User: How does this antibody Fv sit on its target, a DUF433 domain-containing protein from Flavobacterium?

Target: MEFIEINPKIMIGKPVIKGTRITVEQIISMLAQGISIDEILEEYKGLTKPEVLACLQYAEKILEKTTTLDLDKIAS

Starting design: VH: EVQLVESGGGLVQPKGSLKLSCAASGFEVKDYQMNWVRQAPGKGLEWVARILRKDYGDVTYYADSVKDRFTISRDDSQSMLYLQMNNLKTEDTAMYYCVRSLHRYWGQGTSVTVSS VL: DIQMTQSPASLSASVGETVTITCRASGNIKGMLAWFQQKQGKSPQLLVYNANNLADGVPSRFSGSGSGTQYSLKINSLQPEDFGSYYCQHRSKSSVTFGGGTKLEIK

Advisor: With each chain numbered sequentially, VH faces an acidic helix: its R53 pairs with target E39, and its R100 with E42 and E43. VH L102 nestles among target M30, I35, I40 and Y44. VL lies along target E25, Q26, S29 and Q33. All structures and binding effects here are computed, so however plausible, they remain unmeasured.

User: In which direction do VH L102->F and VL N50->Y push binding?

Advisor: Sharply downward, by prediction. The leucine occupied a hydrophobic patch and the asparagine touched target Q26. Larger rings may crowd either site, but no reliable pose emerges to tell.

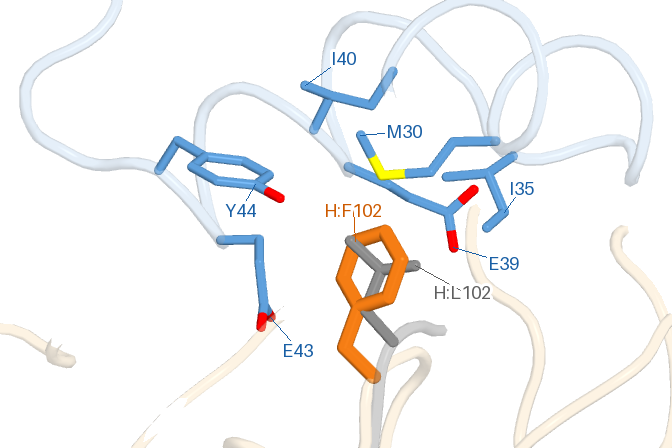
VH L102->F near target M30, I35, I40 and Y44, with the old side chain gray, the new orange and target residues blue. Dashes in these pictures mark polar contacts in a single prediction; some don't hold up in repeat predictions, and the text doesn't count them.

User: Say what VH D31->S and Y105->F do to the interaction.

Advisor: Nothing notable is predicted, and neither is kept. Position 31 still grazes target E39, and phenylalanine rests against E43 as tyrosine did, suggesting the hydroxyl is dispensable.

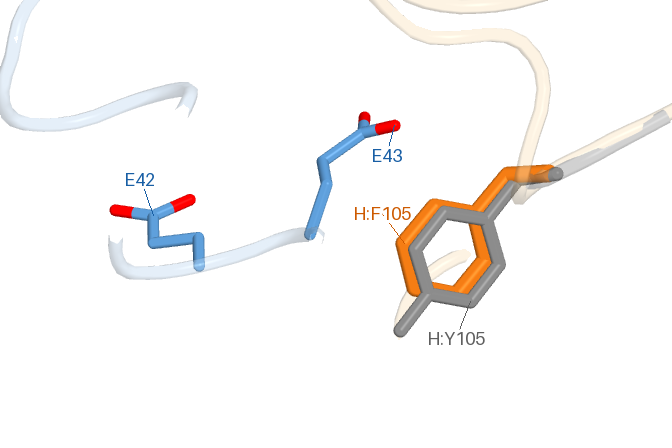
VH Y105->F beside target E42 and E43.

User: Might a variant with VH R100->Y and VL N53->L bind more poorly?

Advisor: Yes, far poorer binding is expected. The asparagine only skimmed target R21 and I22, whereas the arginine held salt bridges to E42 and E43. Losing its charge is the likelier cause, though the new pose is too uncertain to inspect.

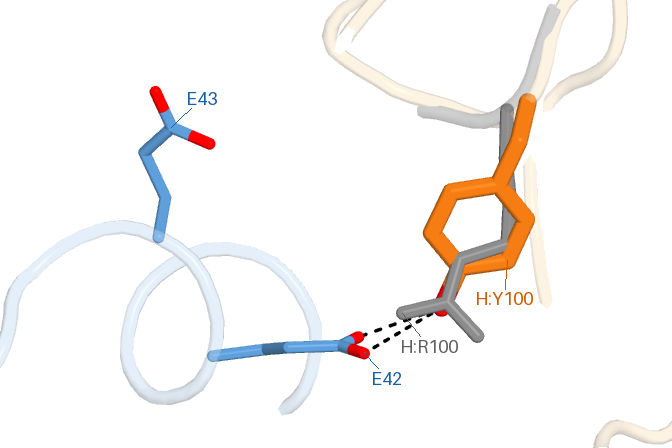
VH R100->Y beside target E42 and E43.

User: Which way do VH Y56->F, VH R104->K and VL M32->W move binding?

Advisor: Steeply down, in the prediction. The original residues met target G34, E43, and Q26 with S29, respectively. Tryptophan may be too bulky to replace a flexible methionine, but without a dependable pose the cause stays open.

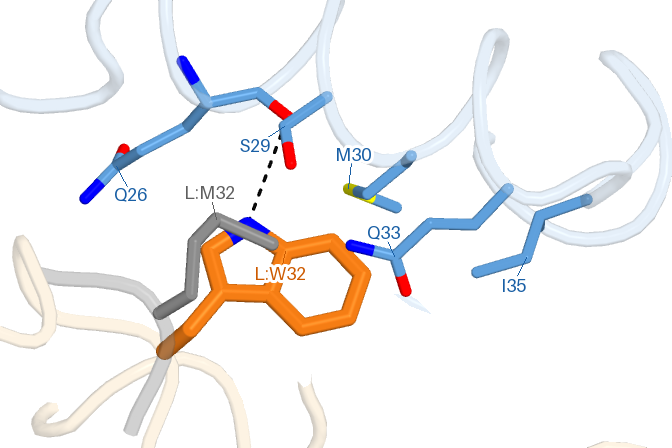
VL M32->W near target Q26, S29 and Q33.

User: What do VL N52->F and K93->R do to the interaction?

Advisor: They are predicted to tighten it, and both join the best design so far. Marginal contacts become firm ones: phenylalanine lies against target M11 and R21, and arginine against Q33. A ring plausibly suits the methionine and the arginine's hydrocarbon stem. The VL backbone also gains hydrogen bonds to target Q26.

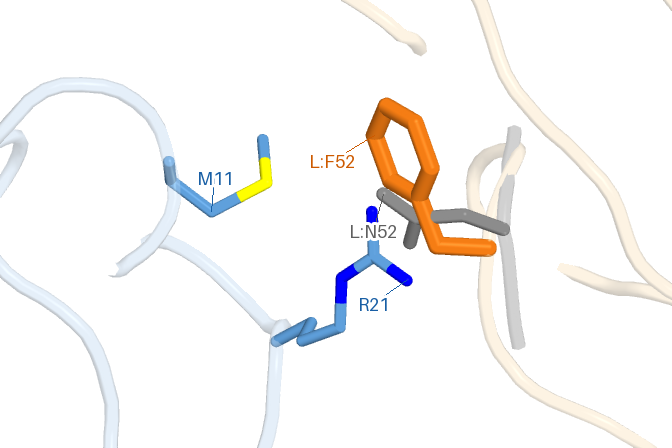
VL N52->F beside target M11 and R21.

User: Might adding VH Y32->L, VH R104->K and VL R93->I weaken binding?

Advisor: Yes, weaker binding is expected. Leucine loses tyrosine's hydrogen bond to target E42, and position 104 loses its bonds to E43. Isoleucine touches target A32 as well as Q33, apparently too little to compensate.

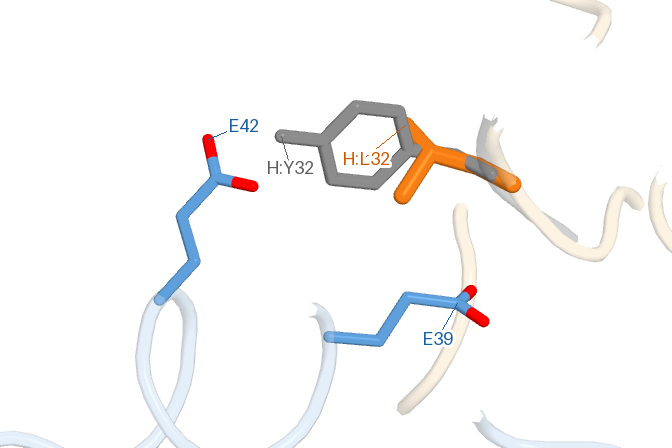
VH Y32->L beside target E39 and E42.

User: Where do VH D31->S, Y32->L and R53->I take binding?

Advisor: Downward, as modelled. Serine stays peripheral, leucine again cannot hydrogen-bond to target E42, and isoleucine gives up the salt bridge to E39. Hydrophobic replacements seem ill suited to these carboxylates.

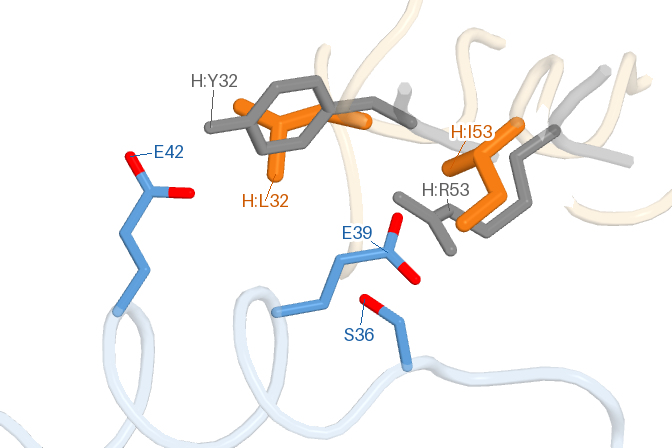
VH Y32->L and R53->I near target S36, E39 and E42.

User: Say what VH Y32->H, VH Y105->I and VL N50->T do to the interaction.

Advisor: They should tighten it, and all three carry forward. Histidine keeps the hydrogen bond to target E42, while isoleucine largely withdraws from E43. Threonine still touches target Q26, whose backbone-mediated bond to position 50 goes as one to VL K30 appears. These contacts do not clearly explain the gain.

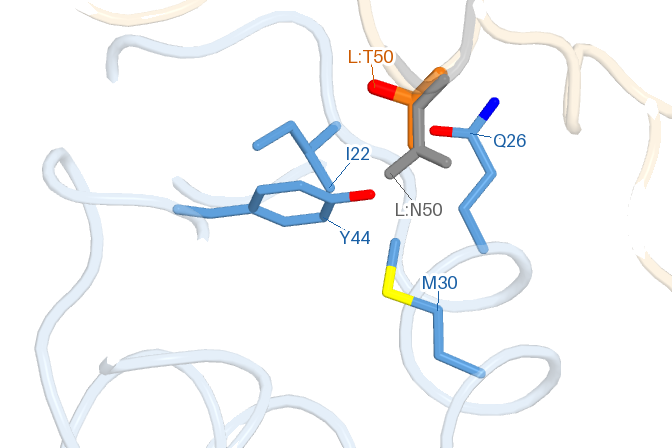
VL N50->T near target I22, Q26 and Y44.

User: Might VH I105->D, VL Y49->I and VL S92->N give poorer binding?

Advisor: Yes, that is the prediction. Aspartate makes no lasting contact, perhaps repelled by the acidic helix, and VH R100 loses its bridge to target E43. Isoleucine trades tyrosine's contact with target I22 for E43, while position 92 still only brushes Q33.

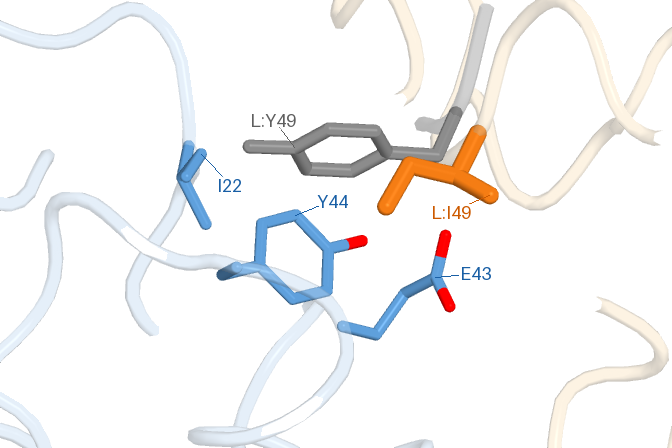
VL Y49->I near target I22, E43 and Y44.

User: In which direction do VL N53->V, S92->I and R93->Y push binding?

Advisor: Downward, computationally. Valine keeps the contact with target I22, and isoleucine remains at the fringe of Q33. Tyrosine lacks the hydrogen bond that R93 now makes to the target's A32 backbone, and VL R91 loses one to Y44. Those losses may explain it.

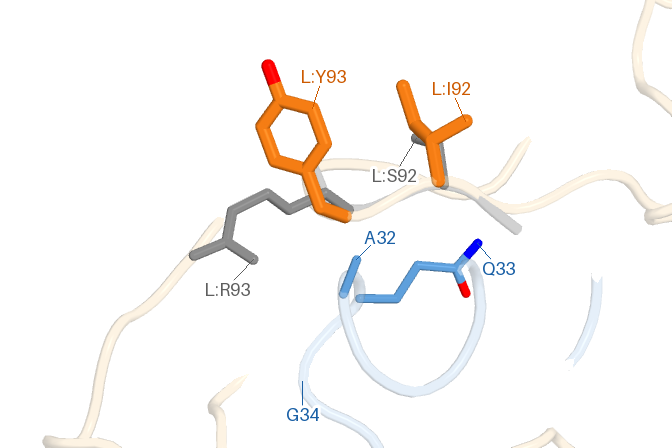
VL R93->Y and S92->I near target A32, Q33 and G34.

User: How do VH R100->K, S101->N and I105->V affect the interaction?

Advisor: They are predicted to loosen it greatly. Lysine bridges only to target E42, where arginine also reached E43. Asparagine hydrogen-bonds to both but drops serine's bond to E39, and valine drifts out of contact. VH R53 also loses its E39 bridge, so charge alone seems insufficient without the right geometry.

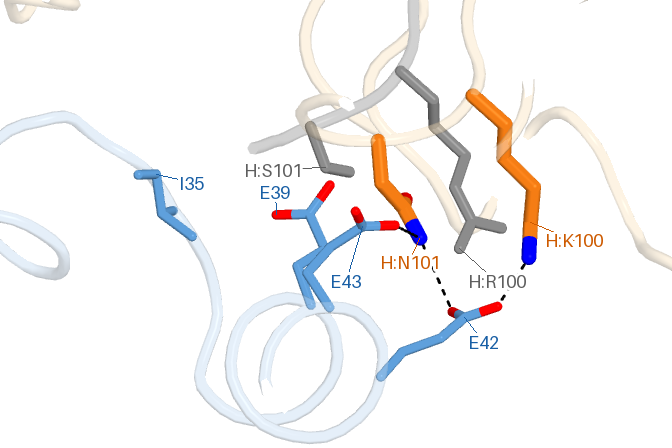
VH S101->N and R100->K near target E39, E42 and E43.

User: Might a variant with VL M32->W, T50->N and R93->I bind less well?

Advisor: Yes, much less well, by prediction. Tryptophan touches target S29 but loses Q26, and isoleucine forfeits the bond to A32. Asparagine hydrogen-bonds to Q26 without rescuing the set. Both tryptophan variants fare badly, hinting at a poor fit.

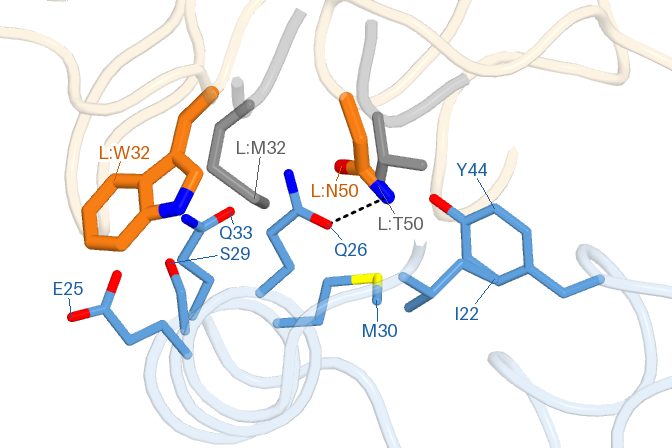
VL M32->W and T50->N near target Q26, S29 and M30.

User: Which way do VL T50->Y and R93->L send binding?

Advisor: Down, in the model. Tyrosine extends beyond target Q26 to M30, but leucine cannot bond to the A32 backbone, and VH R104 loses its backbone bond to E43. The extra bulk may be shifting the interface.

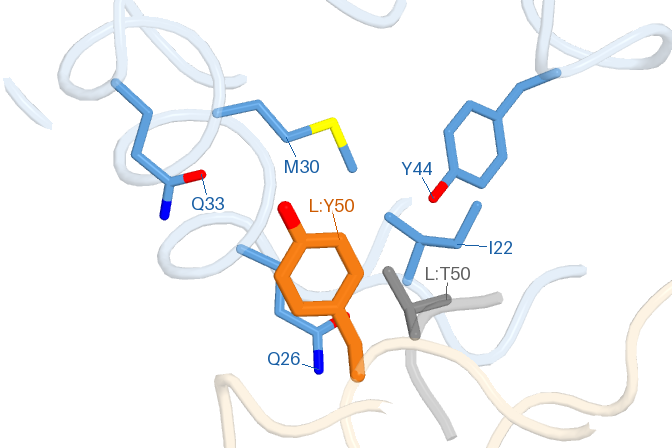
VL T50->Y near target Q26, M30 and Y44.

User: Say what VH R100->Y and VL R93->Y do to the interaction.

Advisor: A large loosening is predicted. VH Y100 touches target E42 and E43 and hydrogen-bonds to E42, but both salt bridges vanish, as does VL 93's bond to A32. A neutral ring appears a poor substitute for arginine here.

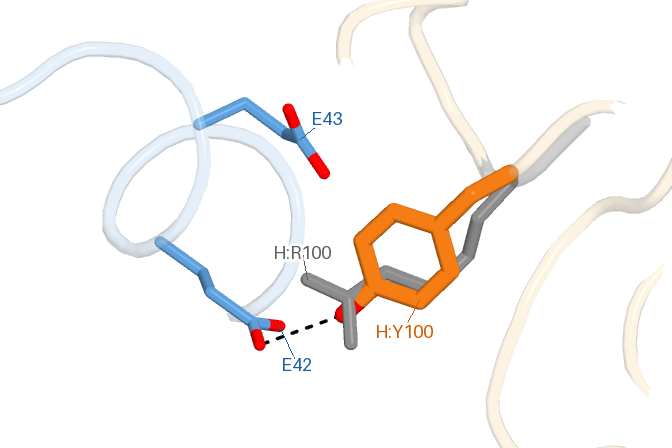
VH R100->Y against target E42 and E43.

User: Might VH L52->W, R104->L and I105->Y make binding poorer?

Advisor: No, it should improve, and all three are kept. Where leucine grazed target Q33 and G34, tryptophan covers them and hydrogen-bonds to the Q33 backbone. L104 retains the backbone bond to E43, suggesting its charge is unnecessary, and tyrosine restores contact there. VH H103 gains a bond to target Y44, although VL R91 loses its own and VH R100 releases E43.

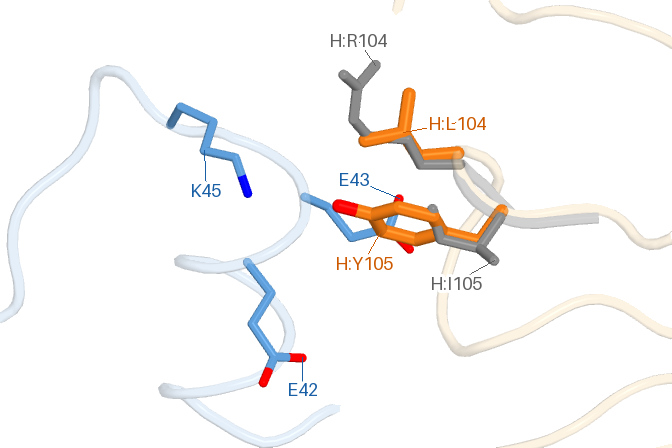
VH R104->L and I105->Y near target E42, E43 and K45.

User: Where do VH D31->Y, Y56->L and L102->T push binding?

Advisor: Far downward, as computed. Position 31 remains marginal, and leucine at 56 loses target S36. Threonine hydrogen-bonds to E43 but abandons M30 and Y44, probably being too small and polar for that patch. VH R53's bridge to E39 also breaks.

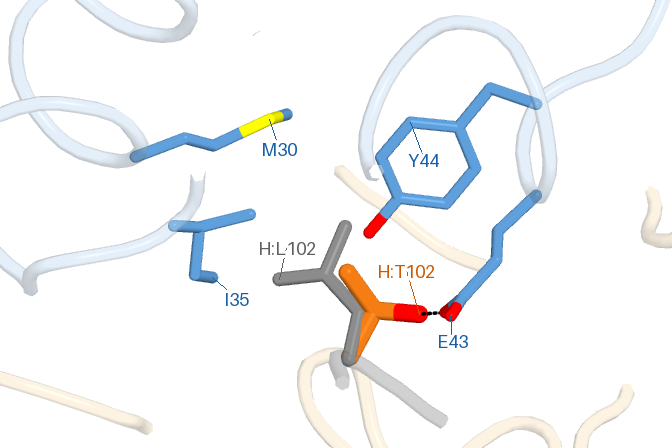
VH L102->T near target M30, I35, E43 and Y44.

User: Which design comes out best?

Advisor: The one from step 15, predicted to bind far better than the start, with a confidently modelled interface. It carries VH Y32->H, L52->W and R104->L, plus VL N50->T, N52->F and K93->R. VH 105 is back to tyrosine.

Final design: VH: EVQLVESGGGLVQPKGSLKLSCAASGFEVKDHQMNWVRQAPGKGLEWVARIWRKDYGDVTYYADSVKDRFTISRDDSQSMLYLQMNNLKTEDTAMYYCVRSLHLYWGQGTSVTVSS VL: DIQMTQSPASLSASVGETVTITCRASGNIKGMLAWFQQKQGKSPQLLVYTAFNLADGVPSRFSGSGSGTQYSLKINSLQPEDFGSYYCQHRSRSSVTFGGGTKLEIK

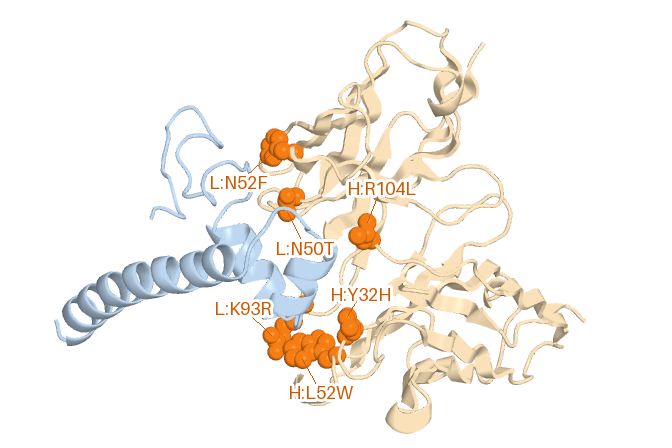
The whole final complex, with the target pale blue, the binder pale orange and side chains changed from the start as orange spheres.

User: What does this target want from a binder?

Advisor: The predictions favor polar and charged partners for target E39, E42 and E43: arginines at VH 53 and 100, a hydrogen-bonding ring at VH 32, and serine at VH 101. The patch of target M30, I35 and Y44 suits leucine at VH 102.

At the edges, they favor tryptophan at VH 52 over target Q33 and G34, phenylalanine at VL 52 against M11 and R21, and arginine at VL 93 reaching the A32 backbone. Near target Q26, they favor methionine at VL 32 and a small residue at VL 50.

They disfavor large rings at those two positions, resizing VH L102, and replacing the arginines at VH 53, VH 100 or VL 93. Every step combines mutations, so these individual preferences remain inferences.